# Reading a minibinder interface on a yeast RNA polymerase subunit

A phenylalanine sits almost at the start of the target chain, offering its aromatic ring beside a cluster of aliphatic side chains. The target is a DNA-directed RNA polymerase subunit from Saccharomycetales, the budding yeasts, and the binder is a 64-residue miniprotein that lays two helices against it.

Target sequence: MFILSKISDLVRIPPDQFHRDTISSITHELNNKYADKIVPHIGLCITIYDILEVDEGQLKPGDGASYINVTFRALIFKPFVGEIVTGWISKCTAEGIKVSMLGMFNDVFIPQKMLFEGCYYSPEDSAWVWPMDEETKLYFDVNEKIRFRIEQEVFVDVKPKSPKERELEQQQLQRQQEENGKEGEDKEKDNEVEIIKIEKPPAYALLGSCQTDGMGLVSWWE

Starting binder: QRLGPYTERDAELEREMLESLERRSQRELAELRRRGELTRRGLRRTIKRLARETKAELEEARRQ

Computed backbone of the complex, before any changes:
């Protein structure tokens, strides 16, 4: 689940931090940059673990900041393929089960095809059902602790929004508001405003399975 | 302080530290959820605290 990853990076120390101890300034800037963020092709950074090497700093003309090459280790959340882990069911849909790990990593999905044979989705209960035998039906209930195997990691290159894309968003929002005012009434469309919210796909996601004994809700086997 | 070059024993201790962190994180997070105290910031602080504690235990073990 957790690993230590060695990273080298160029750290910018702004002039207003020159009064601080150098290691403290570097650690602060690294935590701002990395903590609670996806490190591409590595995993989710939890925190900076230690500093291994600090090169000589260089002042950039016109900027006034010091730039320092730093080699450090980060504590990374990165479950391995084949690892048995636990999380909490956050949502059931016809496509599968969404799971939350560490209370903060929500991009975990167990597809329908990766559930026990005979599992079906009940729209009435909003839950997946495992008819384990003729007399026993077990439910994948939201907020329950689930044990599953990691089948795949997915890293996606998520491009930052360009200034043009942000400007277009603002123009579309303004135009939408003008059209609504033209009708003379606003509708309840917080989740139904068709163009207001631009969401990025997750940069790091996990696919899991529940197909062998001991998998599924932890409470089923206790 | 320098304790000598990085060794296979150091790698083993770090592996054990990471396994301990995982076990303790799962236990503490389950308790926070049970008490209704699970928040994103509270969780981050808990894991960071556990990381510091396990690191200190590693450093003590390395001196022995």
């Amino acid at each position: 689940m957790f690993i230590l990853s060695k990273i080298s990076d160029l750290v910018r120390i702004p002039p207003d931090q020159f009064h601080r101890d150098t290691i403290s300034s570097i650690t602060h800037e690294l935590n701002n940059k990395y903590a609670d963020k996806i490190v591409p092709h590595i995993g989710l950074c939890i925190t900076i673990y230690d500093i291994l090497e600090v090169d000589e700093g260089q002042l950039k003309p016109g900027d006034g900041a010091s730039y320092i090459n730093v080699t450090f280790r980060a504590l990374i959340f990165k479950p391995f393929v084949g690892e048995i882990v636990t999380g909490w069911i956050s949502k059931c849909t016809a496509e599968g089960i969404k799971v939350s790990m560490l209370g903060m990593f929500n991009d975990v999905f167990i597809p329908q095809k990766m559930l026990f044979e005979g599992c079906y989705y009940s729209p009435e209960d909003s839950a997946w059902v495992w008819p384990m035998d003729e007399e026993t039906k077990l439910y994948f209930d939201v907020n329950e602790k689930i044990r599953f195997r990691i089948e795949q990691e997915v890293f996606v290159d998520v491009k930052p929004k360009s200034p043009k894309e942000r400007e277009l968003e603002q123009q579309q929002l303004q135009r939408q508001q003008e059209e609504n005012g033209k009708e003379g009434e606003d509708k309840e469309k917080d989740n139904e405003v068709e163009i207001i919210k631009i969401e990025k796909p997750p940069a790091y996601a996990l696919l899991g399975s529940c197909q062998t004994d001991g998998m599924g809700l932890v409470s089923w086997w206790e | 302080q320098r304790l000598g070059p990085y060794t296979e024993r150091d790698a083993e201790l770090e592996r054990e530290m990471l396994e301990s962190l995982e076990r303790r994180s799962q236990r503490e997070l389950a308790e926070l959820r049970r008490r209704g105290e699970l928040t994103r910031r509270g969780l981050r602080r808990t894991i960071k605290r556990l990381a510091r504690e396990t690191k200190a235990e590693l450093e003590e073990a390395r001196r022995q």

All structures and outcomes described here are computed, and none is measured in the lab.

That phenylalanine is the target's Phe2. The binder's first helix runs across it, reaching from target Tyr49 to Trp88, while the second helix meets target Gly103, Thr47 and Tyr49. Every mutation is in the binder. Each design is built on and compared with the reference, the best design so far, which is initially the starting binder.

## 1. What does Leu21Glu/Glu22Asp/Arg44Lys do?

In the first helix, Leu21 rests on target Phe2 and Leu75, and Glu22 lies against target Met1 and Phe2, near the like charge of Glu83. Arg44, in the second helix, grazes target Ala35 and Asp36.

Prediction: Computed affinity falls sharply, and no reliable bound arrangement emerges. Pressing a carboxylate against a hydrophobic patch at position 21 is the likeliest cause, though the other mutations may contribute.

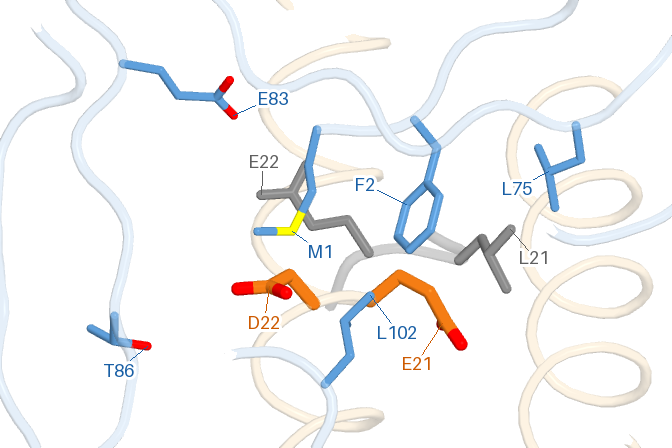
Glu22Asp and Leu21Glu, with old side chains gray and new ones orange, beside target Met1, Phe2, Leu75 and Glu83 in blue. Each close-up shows one of several predicted models, with close polar atoms joined by dashes; the text goes by what most predictions agree on, which may be fewer bonds.

## 2. How does Leu18Phe/Ser25Asp/Leu58Met fare?

Leu18, in the first helix, nestles against target Phe2, Ile3 and Leu4. Ser25 only brushes target Phe2, as the second helix's Leu58 does target Tyr49.

Prediction: This is a much poorer predicted binder, with an uncertain placement. The larger ring may crowd the target strand, or Asp25 may bring charge too near target Phe2, but these effects cannot be separated.

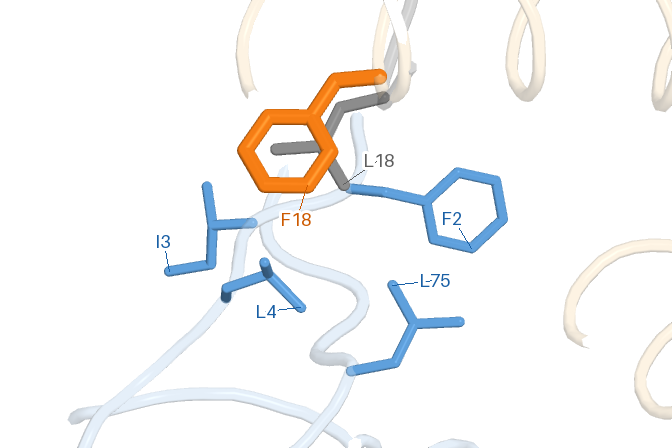
Leu18Phe, laid onto the earlier design's pose, with target Phe2, Ile3, Leu4 and Leu75.

## 3. What happens with Met17Lys?

Met17 reaches from the first helix to lie against target Tyr49.

Prediction: Computed affinity is lower, and the binding geometry becomes doubtful. Lysine is similarly long and flexible, so its positive charge may be the difficulty, perhaps because target Arg73 is in the neighborhood.

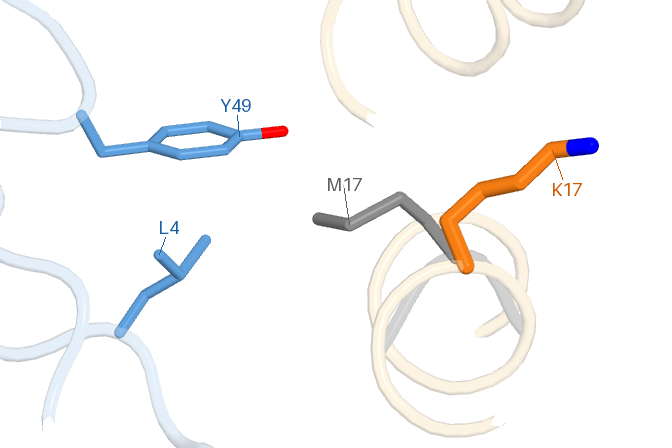
Met17Lys beside target Leu4 and Tyr49.

## 4. What does Leu29Ile change?

Leu29, late in the first helix, contacts Leu102 in a target loop. Isoleucine is the same size but branches closer to the backbone.

Prediction: Computed affinity rises, and this design becomes the reference. Ile29 still contacts target Leu102. Its shape may fit more snugly, but the contacts alone do not explain the gain.

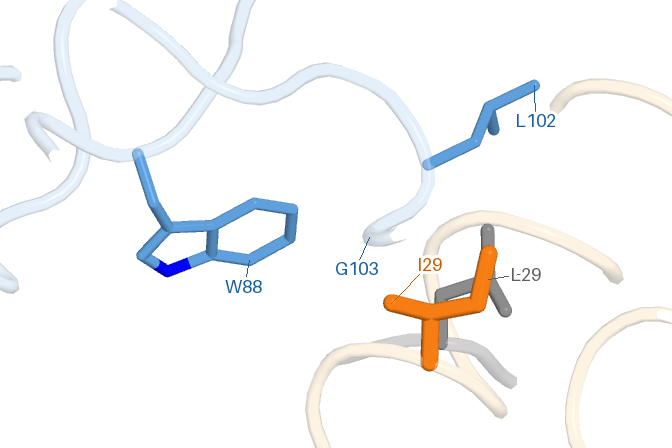
Leu29Ile with target Trp88, Leu102 and Gly103.

## 5. How does Gln26His compare?

Gln26, in the first helix, makes only glancing contact with target Met1, Thr86 and Leu102.

Prediction: Computed affinity is essentially unchanged, so the reference keeps glutamine. His26 settles against target Met1 and Leu102, which suggests that closer contact here need not bring a net benefit.

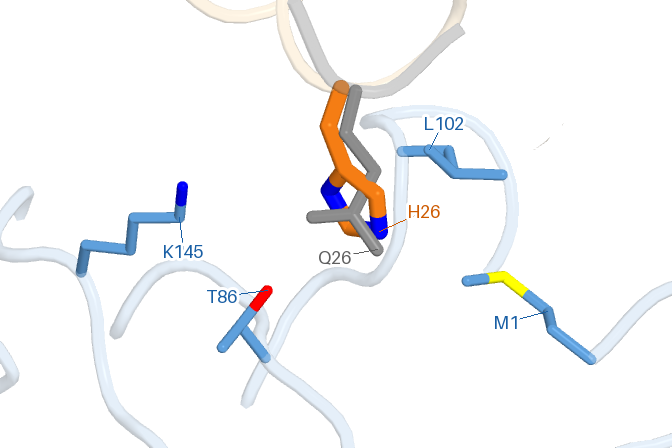
Gln26His among target Met1, Thr86, Leu102 and Lys145.

## 6. What comes of Met17Leu/Glu22Ile/Arg44Lys?

Met17 touches target Tyr49, and Glu22 touches target Met1 and Phe2. In the current reference, Arg44 forms a salt bridge with target Asp36.

Prediction: Computed affinity decreases steeply, leaving no dependable model of the complex. Ile22 removes a like charge near target Glu83, so any relief seems to be outweighed. Altered packing at 17 or 22, or a poorer salt bridge at 44, could be responsible.

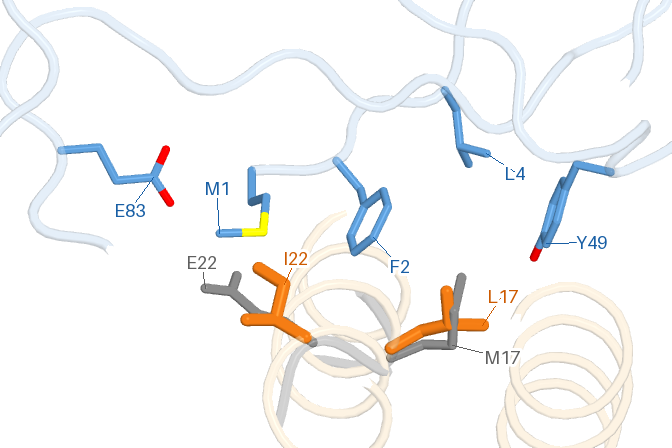
Glu22Ile and Met17Leu with target Met1, Phe2, Tyr49 and Glu83.

## 7. What is the effect of Leu21Arg?

Only Leu21 changes here, at its site against target Phe2 and Leu75.

Prediction: The mutation is computed to be strongly unfavorable, and the binder cannot be placed with confidence. Together with the glutamate in design 1, this suggests that the nonpolar patch accommodates neither sign of charge.

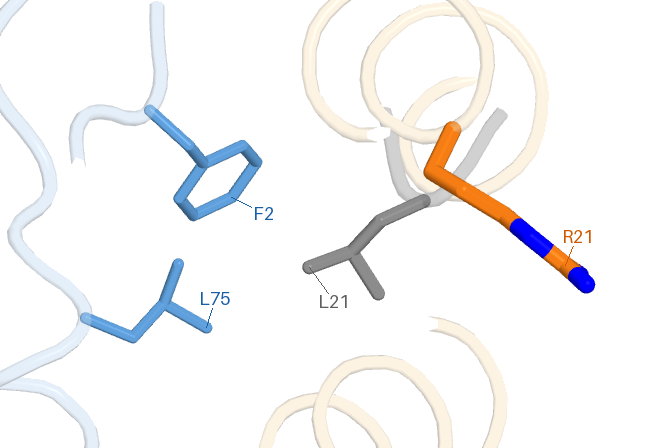
Leu21Arg next to target Phe2 and Leu75.

## 8. Where does Met17Glu/Arg40Glu/Leu58Ala land?

Met17 leans on target Tyr49, which Leu58 just skims. Arg40, in the second helix, pairs with target Asp36.

Prediction: Computed affinity holds about level, and the reference stays. Glu17 hydrogen bonds to target Tyr49, Glu40 gives up the salt bridge, and Ala58 has no lasting contact. The binder's Lys55 loses its hydrogen bond to the Tyr49 backbone but gains contact with target Asp50. Gains and losses may cancel, and in this combination position 17 tolerates an acid.

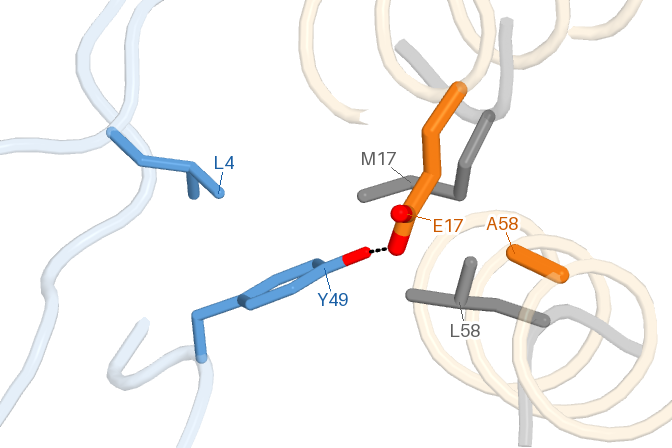
Met17Glu and Leu58Ala with target Leu4 and Tyr49.

## 9. What does Leu18Gly do?

Leu18 covers target Phe2, Ile3 and Leu4, at the start of the chain.

Prediction: Computed affinity is far lower, with no trustworthy docking. Glycine removes the hydrophobic side chain and also tends to destabilize helices, and both effects probably matter.

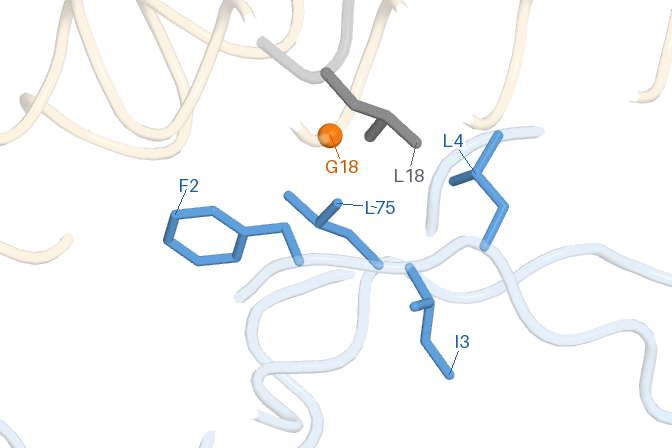
Leu18Gly facing target Phe2, Ile3, Leu4 and Leu75.

## 10. How does Glu14Leu/Leu18Phe/Leu38Met compare?

Glu14, in the first helix, forms a salt bridge with target Arg73, and Leu18 sits on target Phe2 through Leu4. Leu38, in the loop between the helices, lightly touches target Gly103.

Prediction: Computed affinity falls a long way, and the bound position is unresolved. Leu14 cannot form the salt bridge. Phe18 is also suspect, since it appears in design 2, but it is never tested alone.

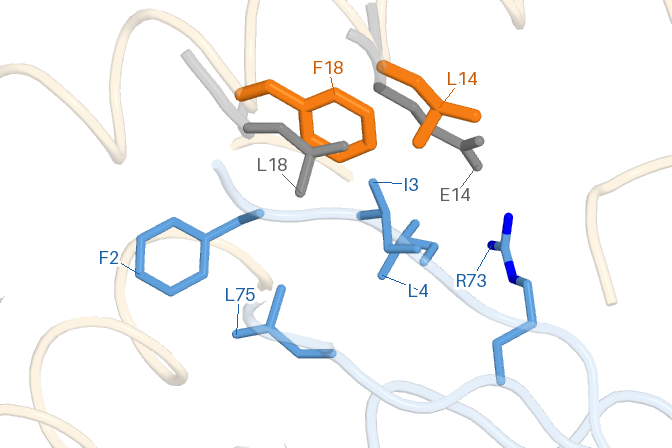
Leu18Phe and Glu14Leu, laid onto the earlier design's pose, with target Phe2, Leu4, Arg73 and Leu75.

## 11. What happens with Leu18Trp/Lys55Val/Leu58Asp?

Leu18 contacts target Phe2, Ile3 and Leu4. In the second helix, Lys55 lies along target Tyr49 and hydrogen bonds to its backbone, while Leu58 hardly reaches that tyrosine.

Prediction: This is a poorer predicted binder. Trp18 touches target Phe2, Leu4 and Leu75, Val55 meets target Tyr49 without the hydrogen bond, and Asp58 finds no stable partner. Elsewhere, Glu14 loses its salt bridge, Met17 leaves target Tyr49, and Leu21 leaves target Leu75. The bulky indole may be nudging the first helix out of place, although the other mutations could share the blame.

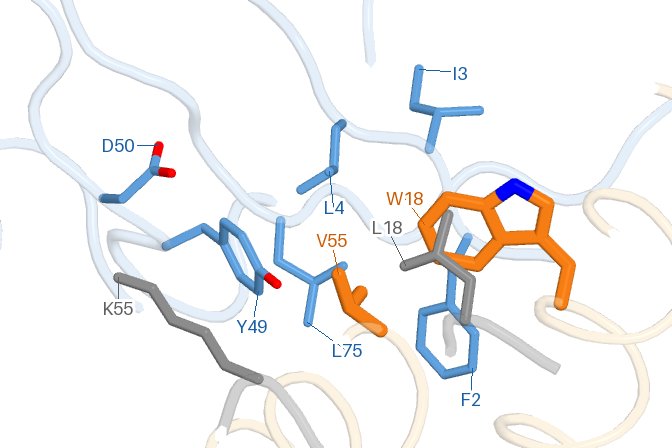
Leu18Trp and Lys55Val with target Phe2, Leu4, Tyr49 and Leu75.

## 12. What does Arg33His/Arg40Lys/Lys48Arg change?

Arg33, near the end of the first helix, lies on target Trp88 and hydrogen bonds to target Asn143. In the second helix, Arg40 pairs with target Asp36 and Lys48 contacts target Thr47.

Prediction: Computed affinity is about the same, and none of the mutations is kept. His33 retains target Trp88 and Arg48 retains target Thr47, while Lys40 has no consistent contact. As in design 8, the salt bridge from position 40 appears dispensable.

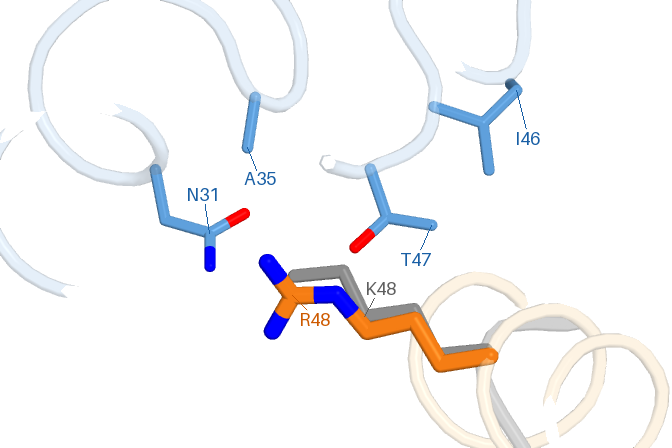
Lys48Arg near target Asn31, Ala35, Ile46 and Thr47.

## 13. How does Ala30Asp/Arg44Phe/Lys48Arg fare?

Ala30, in the first helix, touches target Trp88. Arg44 lies against target Asp36 in a salt bridge, and Lys48 rests on target Thr47.

Prediction: Computed affinity increases greatly, and all three mutations join Ile29 in the new reference. Asp30 hydrogen bonds to target Trp88 and forms a salt bridge with target Lys145. Phe44 keeps contact with target Asp36 and reaches Ile46 and Met104, nonpolar target residues that plausibly suit its ring. Arg48 adds a hydrogen bond to target Thr47. Lys48Arg brings no evident gain in design 12, which hints at the other two, but no single mutation can be credited.

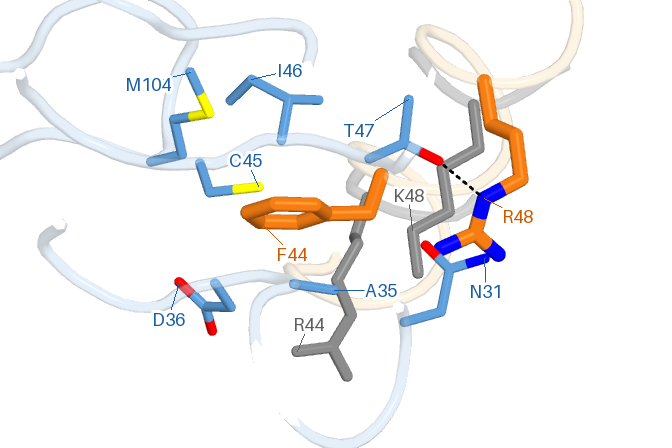
Arg44Phe and Lys48Arg with target Asn31, Asp36, Ile46, Thr47 and Met104.

## 14. What comes of Leu21Phe/Glu22Asp/Phe44Tyr?

Leu21 sits on target Phe2 and Leu75. Glu22 contacts target Met1 and hydrogen bonds to its backbone, and Phe44 spans target Asp36, Ile46 and Met104.

Prediction: Computed affinity decreases. Phe21 and Asp22 keep their predecessors' partners, while Tyr44 hydrogen bonds to target Asp36 but leaves Ile46. The binder's Ile47 loses target Phe2 and Met104, and its Arg40 loses a hydrogen bond to the Met104 backbone. Extra bulk at 21 or the hydroxyl at 44 may be unseating the second helix.

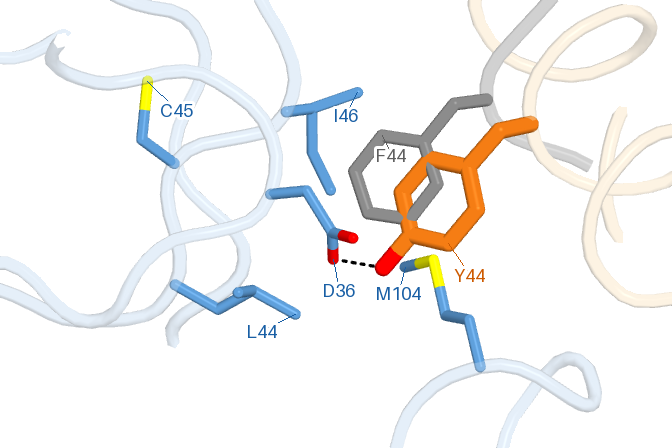
Phe44Tyr beside target Asp36, Ile46 and Met104.

## 15. What is the effect of Leu18Tyr?

In this reference, Leu18 fits against target Phe2 and Leu4.

Prediction: The mutation is computed to be unfavorable. Tyr18 touches target Phe2, Ile3 and Leu4 and even hydrogen bonds to the Leu4 backbone, so the contacts do not account for the loss. Alongside the phenylalanine and tryptophan designs, it suggests that aromatic rings fit this spot less comfortably than leucine.

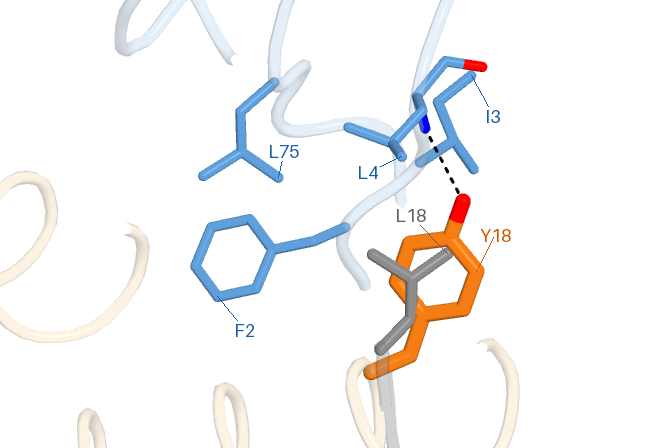
Leu18Tyr with target Phe2, Ile3, Leu4 and Leu75.

## 16. What does Leu43Ala do?

Leu43, in the second helix, presses on the target loop at Gly103 and Met104.

Prediction: Computed affinity is higher, making this the reference. Ala43 keeps both loop contacts. Elsewhere, Glu14 gains contact with target Leu4, Ile29 reaches target Trp88, and Ile47 trades target Ile46 for Leu102. The smaller side chain may let the helices settle closer to the surface.

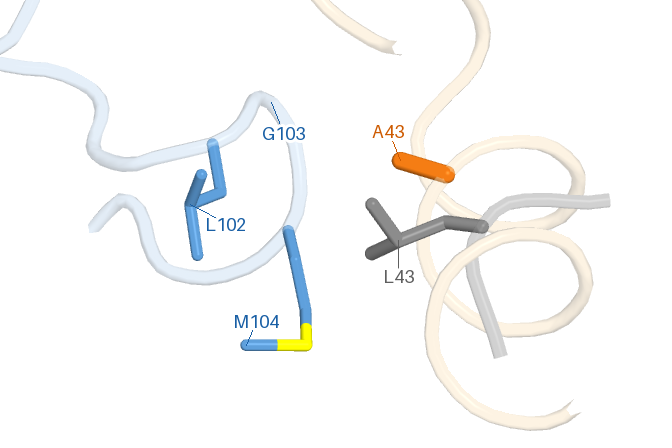
Leu43Ala against target Leu102, Gly103 and Met104.

## What this target wants from a binder

Design 16 is the best of the series, carrying Leu29Ile/Ala30Asp/Leu43Ala/Arg44Phe/Lys48Arg. Its predicted affinity is far higher than the starting binder's, and its interface is modelled with confidence.

Final binder: QRLGPYTERDAELEREMLESLERRSQREIDELRRRGELTRRGAFRTIRRLARETKAELEEARRQ

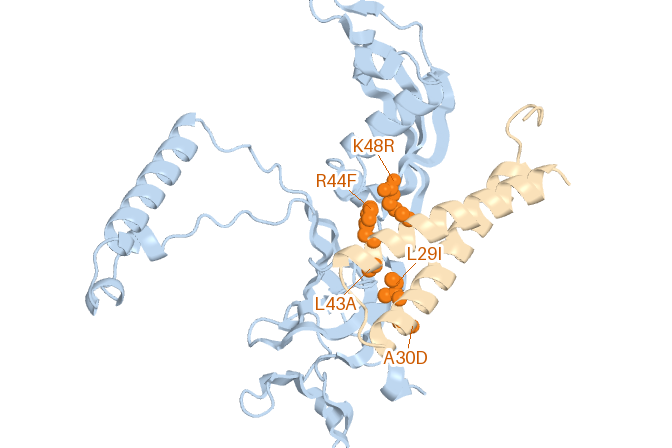
The whole final complex, with the target pale blue, the binder pale orange and side chains that differ from the start as orange spheres.

The predictions favor a hydrophobic center with carefully sized side chains. On the first helix, that means leucines at 18 and 21 over target Phe2, Leu4 and Leu75, and isoleucine at 29 against target Trp88 and Leu102. On the second, it means a small alanine at 43 facing the target loop, with Phe44 and Ile47 gathered around target Met104.

Polar contacts surround this center in the favored model. Glu14 pairs with target Arg73 and Asp30 with target Lys145, while Arg48 hydrogen bonds to target Asn31, Thr47 and the Ile46 backbone, and Lys55 to the backbone of target Tyr49. Asp30, Phe44 and Arg48 are supported only as a set, and positions 26, 33 and 40 appear more forgiving.

The predictions argue against charge at 21, glycine or aromatic rings at 18, and lysine at 17. They also caution against choosing a side chain simply because it touches more of the target: predicted affinity falls with the well-connected Tyr18 and rises with the compact Ala43.